# Designing a minibinder against an Hsp90 activator domain protein

The target is Activator of Hsp90 ATPase homologue 1/2-like C-terminal domain-containing protein.

Target sequence: MEKIIDTTDRIEKTIEIAAPVERVWQALTDHREFGQWFRVTLDMPFVPGEVARGKVAYPGFEHIGFEVTVAAMERPGYFAFRWHPYPADPQVDYSQEEPTLVEFRLEPVEAGTRLTVVESGFDRLPKHRMPEAFRMNEGGWEQQVKNIKAHVEAPGT

Starting binder: DDDDEDDEEREARLAELLDLLRELMERFRRAERRGKGSSSSSRRILRKASKVFYAVVFFPGGLSDDEIDSQEELVKELKRKVFGQ

Predicted structure:
């Protein structure tokens, strides 16, 4: 039995996708595919140890930035990056906060791939920011694993 | 199947909210270009609109239905402040 929230330090979401591990891996780690399900346009491919930057991919809002630091790319089962959760205030410099870590793990299963997403480190955020950041990212990941599944399972993506 | 239909309805609601927000932001920026520089009220409007935008764009399913209702009302209130000037 997996309990996600006895504390607000860690989010975990799991979904099964009807596709091989390598197909799900590509959807997560190809910067153009990542941008399709996450609605960003990334400037360059993900490179371990480097910052990946991009912009919102929605008409009228392309000036809003997106940034992660790639922590690991261990094909085909483990992809991770660091970012600042729910960085929604354009007048705040979130780089002064400790980042959280987002981890994607892929396991082959009989009907396809089990994707597990974990985000951790919320307990190192400022106390006034942590509850909203946790809540928004938790709900976000719950939907985003469904978006990843829909992207992978849709024809012609 | 019920989950798929709920997802489509929710997606449509979020898209509509984003369109309302885009209209607000275009009007807000047009007003700023006319020399209505950054006041504390204008900065507060921008912060609130940006939070709604971020939630819808980056975490489109992160909002509950009640939260979507609340954000729709907030955007309408912000529009009144911007357009009612």

Every structure and every effect on binding described here is a computed prediction, not a measurement.

## The faces of binder helices 1 and 2

Are R43K and S50Y together favourable or unfavourable for predicted binding?

Result: Unfavourable, by prediction. In the baseline, binder Arg43 grazes target Gln91, and binder Ser50 rests on target Pro90. The variant cannot be placed reliably; tyrosine may be too bulky here.

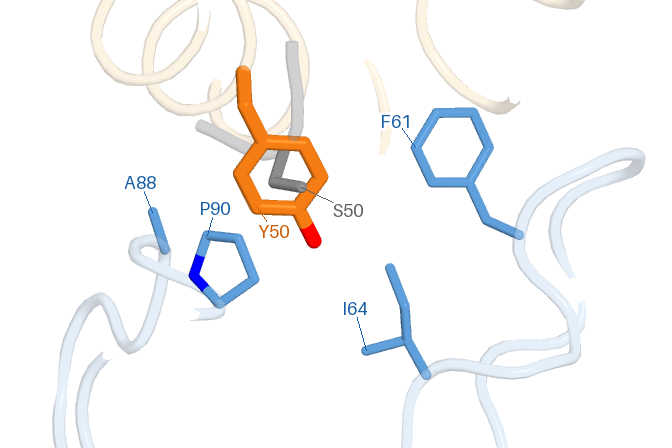
S50Y near target Phe61, Ile64, Ala88 and Pro90, with the old side chain gray, the new one orange and the target's residues blue. Here and below, any dashes link polar atoms that lie close in one sampled model; the text counts only contacts that most of the models share.

Is the F59I, G61A variant worth synthesizing, judging by its predicted affinity?

Result: No, it is expected to bind far worse. Binder Phe59 lies against target Trp83, Asn137 and Gly140, while binder Gly61 skims target Gly139 and Gln143. No dependable pose remains, perhaps because branched isoleucine cannot replace a flat ring.

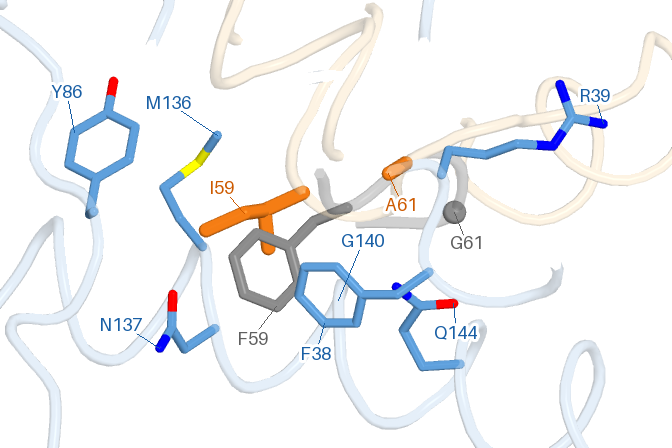
F59I and G61A near target Phe38, Tyr86, Met136 and Asn137.

Does L18F with R22K at least equal the baseline?

Result: Yes, it is predicted to match, but is not kept. Both helix 1 positions let go of target Phe61, position 18 also leaves target Tyr58, and binder Arg47 loses its salt bridge to target Asp89. These contacts seem dispensable here.

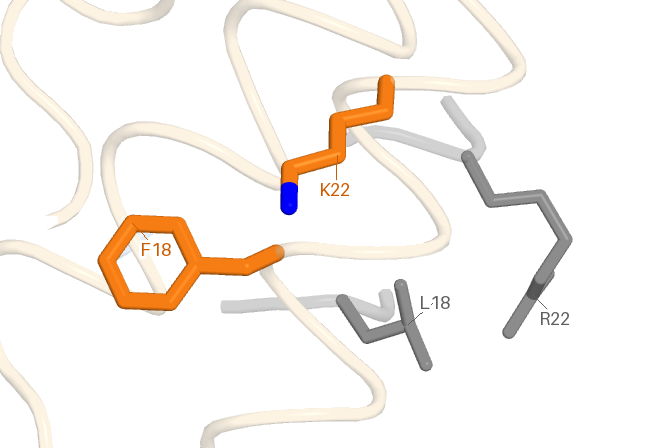
R22K and L18F, with the old binder laid onto the new pose and no target residue near enough to draw.

What do R29E and F53Y do to modelled binding?

Result: They are predicted to weaken it. Binder Arg29 only brushes target Gly60 and His63, but binder Phe53 nestles among target Val56, Phe61 and Ile64. The variant's pose is uncertain. A hydroxyl may be costly in that greasy patch, though the charge reversal could also matter.

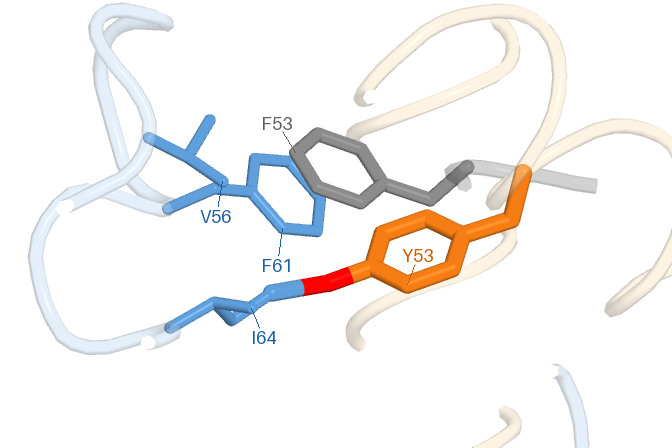
F53Y beside target Val56, Phe61 and Ile64.

Would R22L with S50H be worth making?

Result: Probably not; predicted binding looks unchanged. Binder position 22 shifts from target Phe61 to Gly60. Binder His50 keeps the contact with target Pro90, adds Ile64 and hydrogen-bonds to the Ala88 backbone. The extra contacts bring no net gain, and the starting design remains the baseline.

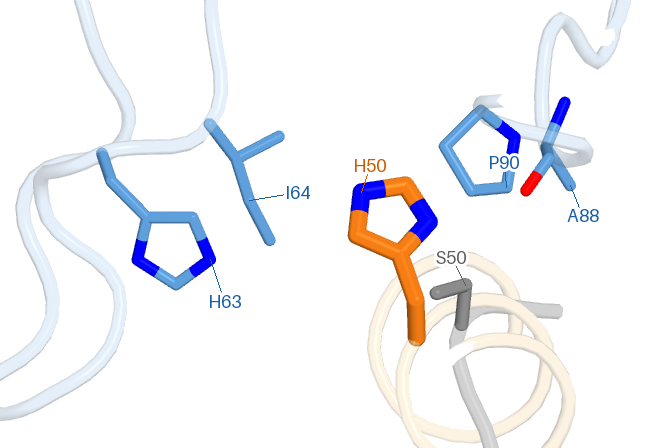
S50H among target His63, Ile64, Ala88 and Pro90.

## The end of helix 2 and the patch around target Tyr58

Does the F59Y, G62A variant hold its own against the baseline?

Result: Yes, it is predicted to surpass it, and becomes the baseline. Binder Tyr59 keeps a ring, now against target Tyr86, Met136 and Asn137, and adds a hydrogen bond to Asn137. Binder Gly62 hardly touched the target; Ala62 makes a backbone hydrogen bond to target Arg135 and covers Met136, which binder Leu63 releases. Either mutation could be responsible.

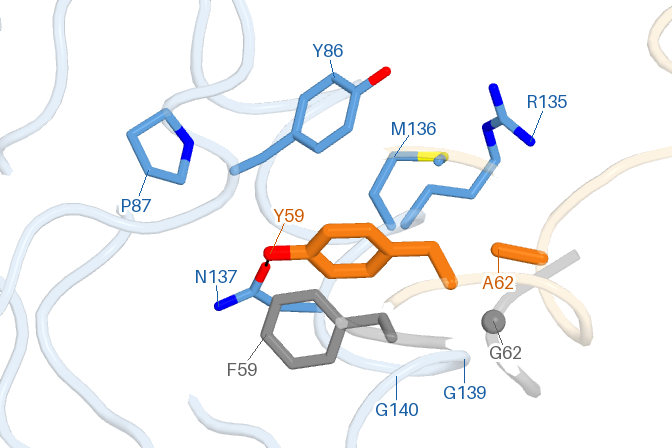
F59Y and G62A near target Tyr86, Arg135, Met136 and Asn137.

Do R22L and G61N help or hurt?

Result: They help in the prediction, and both carry forward. Binder Arg22 hydrogen-bonded to target Tyr58; Leu22 instead lays a nonpolar surface against target Tyr58 and Phe61. Binder Asn61 meets target Gly139 and hydrogen-bonds to Gln143, where glycine had no lasting contact. Binder Arg29 and Arg47 also gain hydrogen bonds, so the credit cannot be divided.

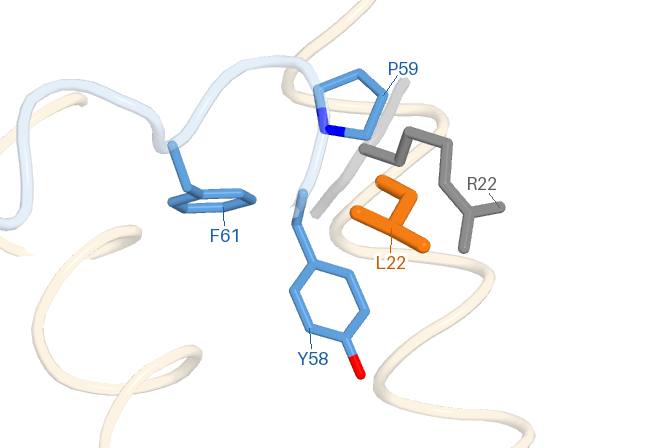
R22L beside target Tyr58, Pro59 and Phe61.

Is A49L with V57A predicted to give tighter binding?

Result: Yes, it is predicted to bind better, and it becomes the baseline. Binder position 49 still only grazes target Phe61, and position 57 still touches target Tyr58. Binder Phe58, however, gains target Arg39 and Tyr58, possibly because the smaller alanine next door lets it settle closer.

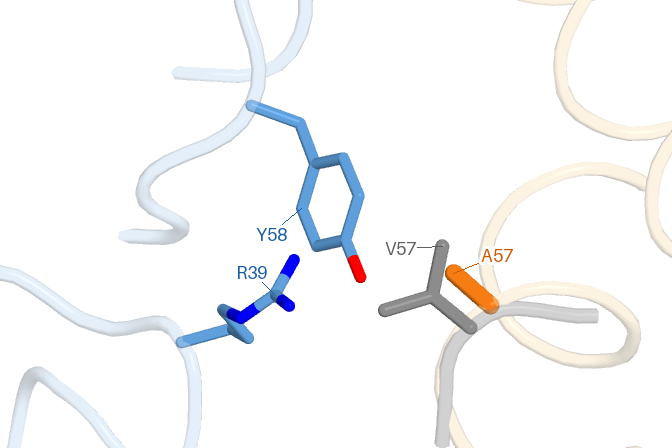
V57A near target Arg39 and Tyr58.

## The middle of helix 2

Is the F53Y, Y54A variant at least as good as the baseline?

Result: No, it is predicted to fall far short. Binder Tyr53 keeps target Val56 and Phe61 but loses Tyr58 and Ile64. Binder Tyr54 spanned target Ile64, Tyr86, Pro87 and Ala88; alanine holds none of them. Two neighbouring nonpolar patches appear to loosen at once.

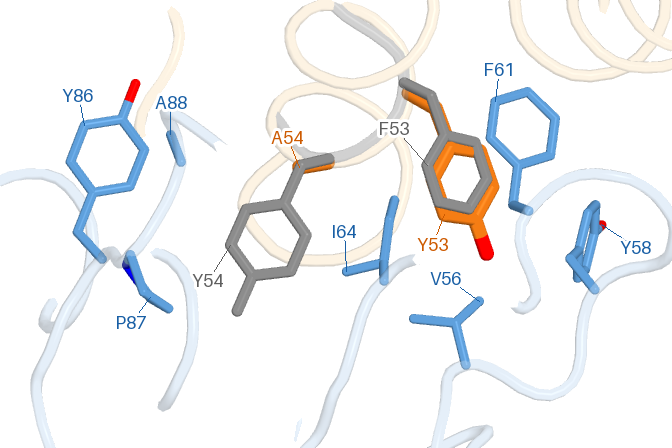
F53Y and Y54A near target Val56, Phe61, Ile64 and Tyr86.

Are L46H and S50H favourable or unfavourable?

Result: Unfavourable, as modelled. At binder position 46, packing on target His63 gives way to a hydrogen bond. Binder His50 reaches target Ile64 but gives up the hydrogen bond serine now makes to His63. Binder Leu22 and Phe58 also each lose a contact, suggesting a disturbed fit.

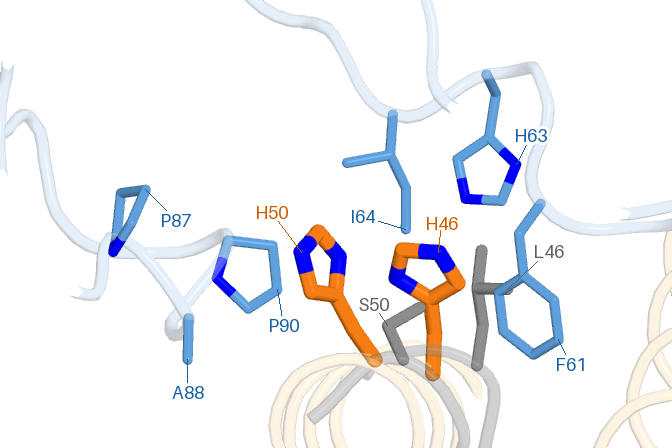
S50H and L46H near target His63, Ile64 and Pro90.

Does S50H with V52L merit synthesis?

Result: No, it is expected to bind far worse. Binder His50 again trades target His63 for Ile64, and binder Arg29 loses its hydrogen bond to His63 too. Binder position 52 has no lasting target contact either way. Since S50H appeared in a neutral variant earlier, its cost may depend on the surrounding residues.

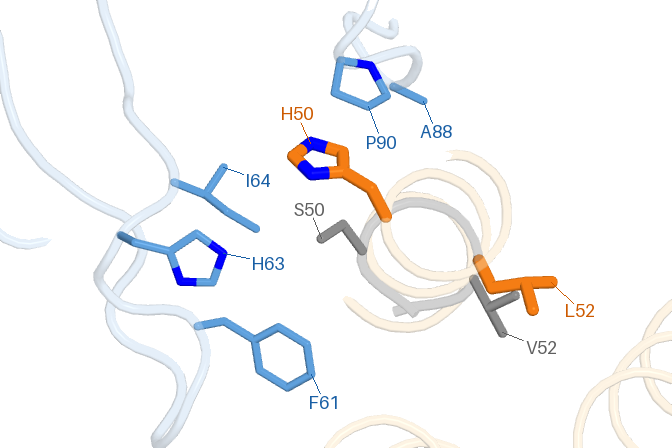
S50H and V52L near target His63, Ile64 and Pro90.

## The contacts with both sides of the site

Can F53V with A62Q match the baseline?

Result: No, predicted binding is much weaker. Binder Phe53 touches target Val56, Tyr58, Phe61 and Ile64, whereas the shorter valine reaches only Phe61. Binder Gln62 adds target Gly139 and another hydrogen bond to Arg135, evidently without compensating.

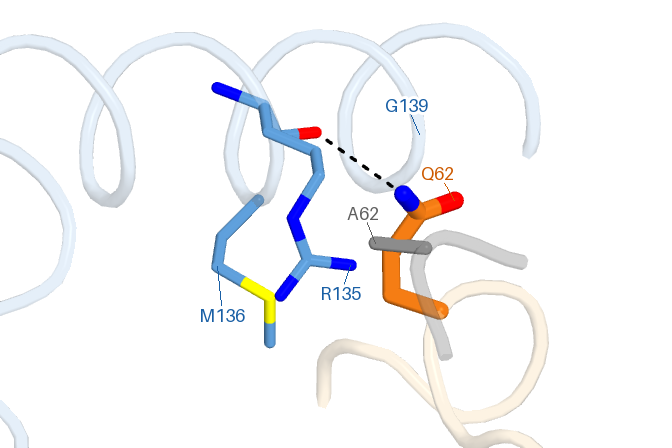
A62Q beside target Arg135, Met136 and Gly139.

Which way do L18E and Y59L move computed binding?

Result: The prediction is unfavourable. Binder Leu18 packed against target Tyr58, which charged glutamate scarcely reaches. Binder Leu59 keeps target Tyr86 and Met136 but loses Gly140 and Asn137, including the hydrogen bond its side chain cannot supply. Binder Phe53 also slips off target Val56 and Ile64.

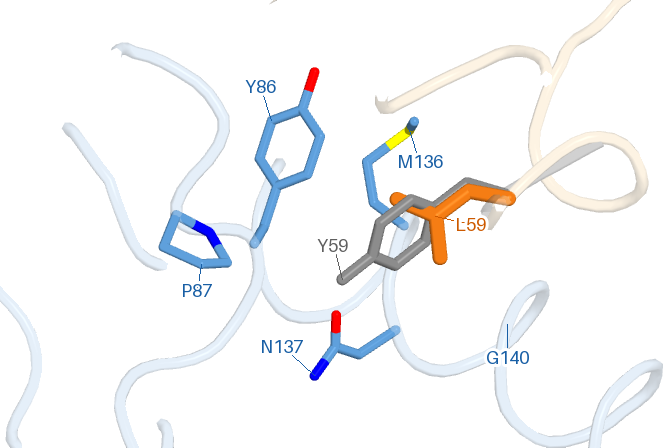
Y59L near target Tyr86, Met136, Asn137 and Gly140.

Is F53W with A62I worth making?

Result: No, much poorer binding is expected. No trustworthy pose emerges to show what happens to binder Phe53's nonpolar cluster or binder Ala62's contact with target Met136. Both replacements are larger, so crowding is plausible.

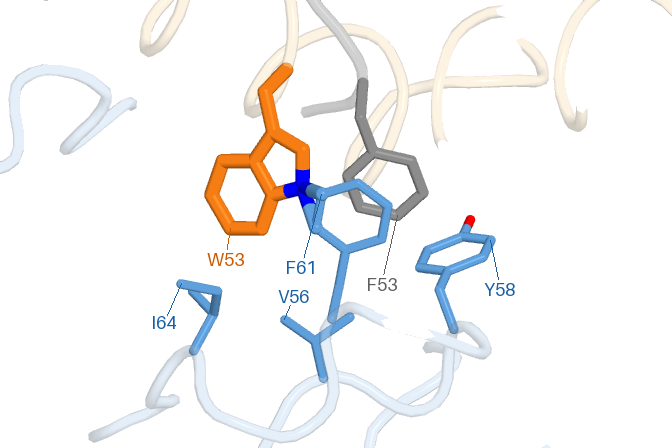
F53W among target Val56, Tyr58, Phe61 and Ile64.

Does F53Y with Y59L reach the baseline's level?

Result: No, it falls well below in the prediction, with no reliable pose. The mutations alter both the binder ring against target Val56 and Ile64 and the one against target Asn137. Each has appeared in a weaker variant already, and their costs may add.

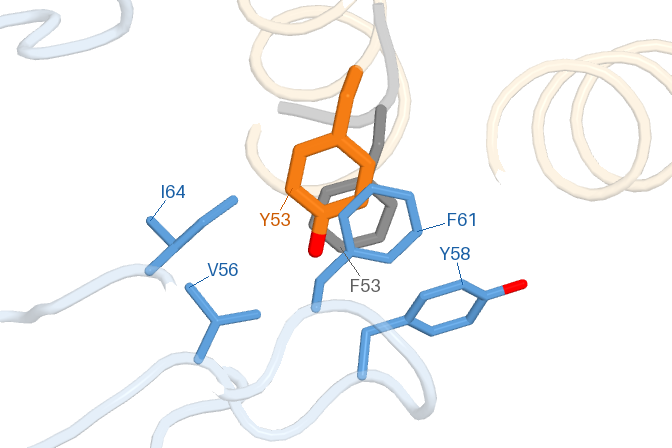
F53Y beside target Val56, Tyr58, Phe61 and Ile64.

Are M25H and A62V good or bad for modelled binding?

Result: Strongly unfavourable, by prediction. Binder Met25 lay on target Gly60 and Phe61; histidine hydrogen-bonds to the Gly60 backbone and touches Phe61 and His63. Meanwhile binder Arg29 loses its hydrogen bonds to target Gly60 and His63. Binder Val62 keeps alanine's contacts and adds target Gly139, but its bulk may shift the binder.

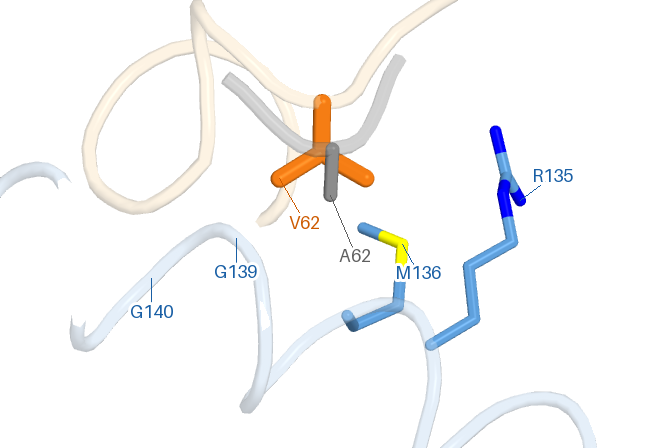
A62V near target Arg135, Met136, Gly139 and Gly140.

Should Y54L with D69E be synthesized if the goal is higher predicted affinity?

Result: Probably not; predicted binding is about the same, and the baseline stays. Binder Leu54 retains only target Ala88 of tyrosine's partners, and binder Tyr59 loses its hydrogen bond to target Asn137. Binder position 69, on helix 3, stays clear of the target. The contacts do not explain this tolerance.

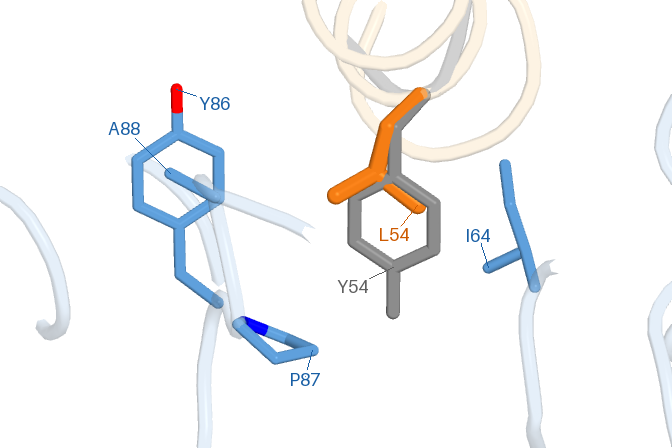
Y54L near target Ile64, Tyr86, Pro87 and Ala88.

Does L22F with F53W do at least as well as the baseline?

Result: No, it is predicted to do far worse. Binder Phe22 leaves target Tyr58 and Phe61 for Pro59. Binder Trp53 keeps all of phenylalanine's partners, but binder Phe58 loses target Phe38 and Arg39. The larger rings may prop the surfaces apart.

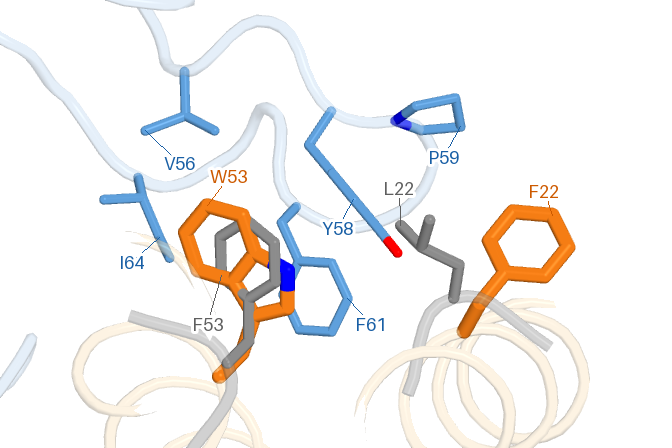
F53W and L22F near target Val56, Tyr58, Pro59 and Phe61.

## The interface as a whole

The best design carries R22L, A49L, V57A, F59Y, G61N and G62A. It is predicted to bind far better than the start, with a confidently modelled interface.

Final binder: DDDDEDDEEREARLAELLDLLLELMERFRRAERRGKGSSSSSRRILRKLSKVFYAVAFYPNALSDDEIDSQEELVKELKRKVFGQ

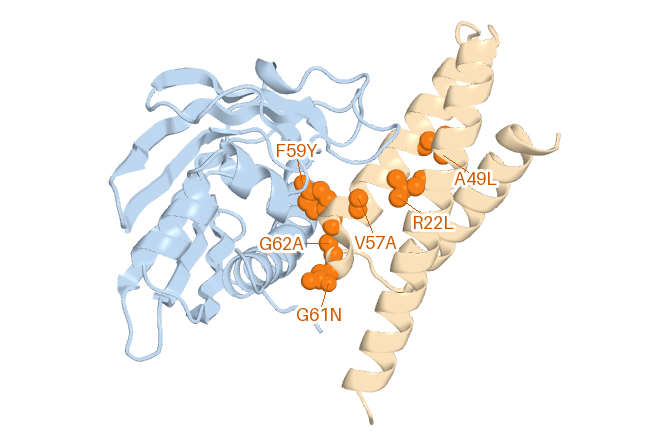
The final complex, with the target pale blue, the binder pale orange and side chains that differ from the start as orange spheres.

What does this target want? The predictions favor a nonpolar core on binder helix 2, with Phe53 against target Val56, Tyr58, Phe61 and Ile64, and Phe58 against target Phe38 and Arg39. They favor an aromatic ring at binder position 59, with tyrosine hydrogen-bonding to target Asn137, and small alanines at 57 and 62. Binder Leu22 and Met25 cover target Phe61, while binder Tyr54 covers target Tyr86 to Ala88, although leucine seems tolerated there.

Around the rim, the favored design uses polar side chains. Binder Arg29 and Ser50 hydrogen-bond to target His63, and binder Asn61 to target Gln143. Binder Arg47 and Lys51 pair with target Asp89, and binder Glu67 with target Arg135.

The predictions argue against replacing binder Phe53, putting an aliphatic residue at 59, going beyond alanine at 62 or adding bulk at 50. Because every variant carries two mutations, these preferences are inferred from patterns and are not isolated effects.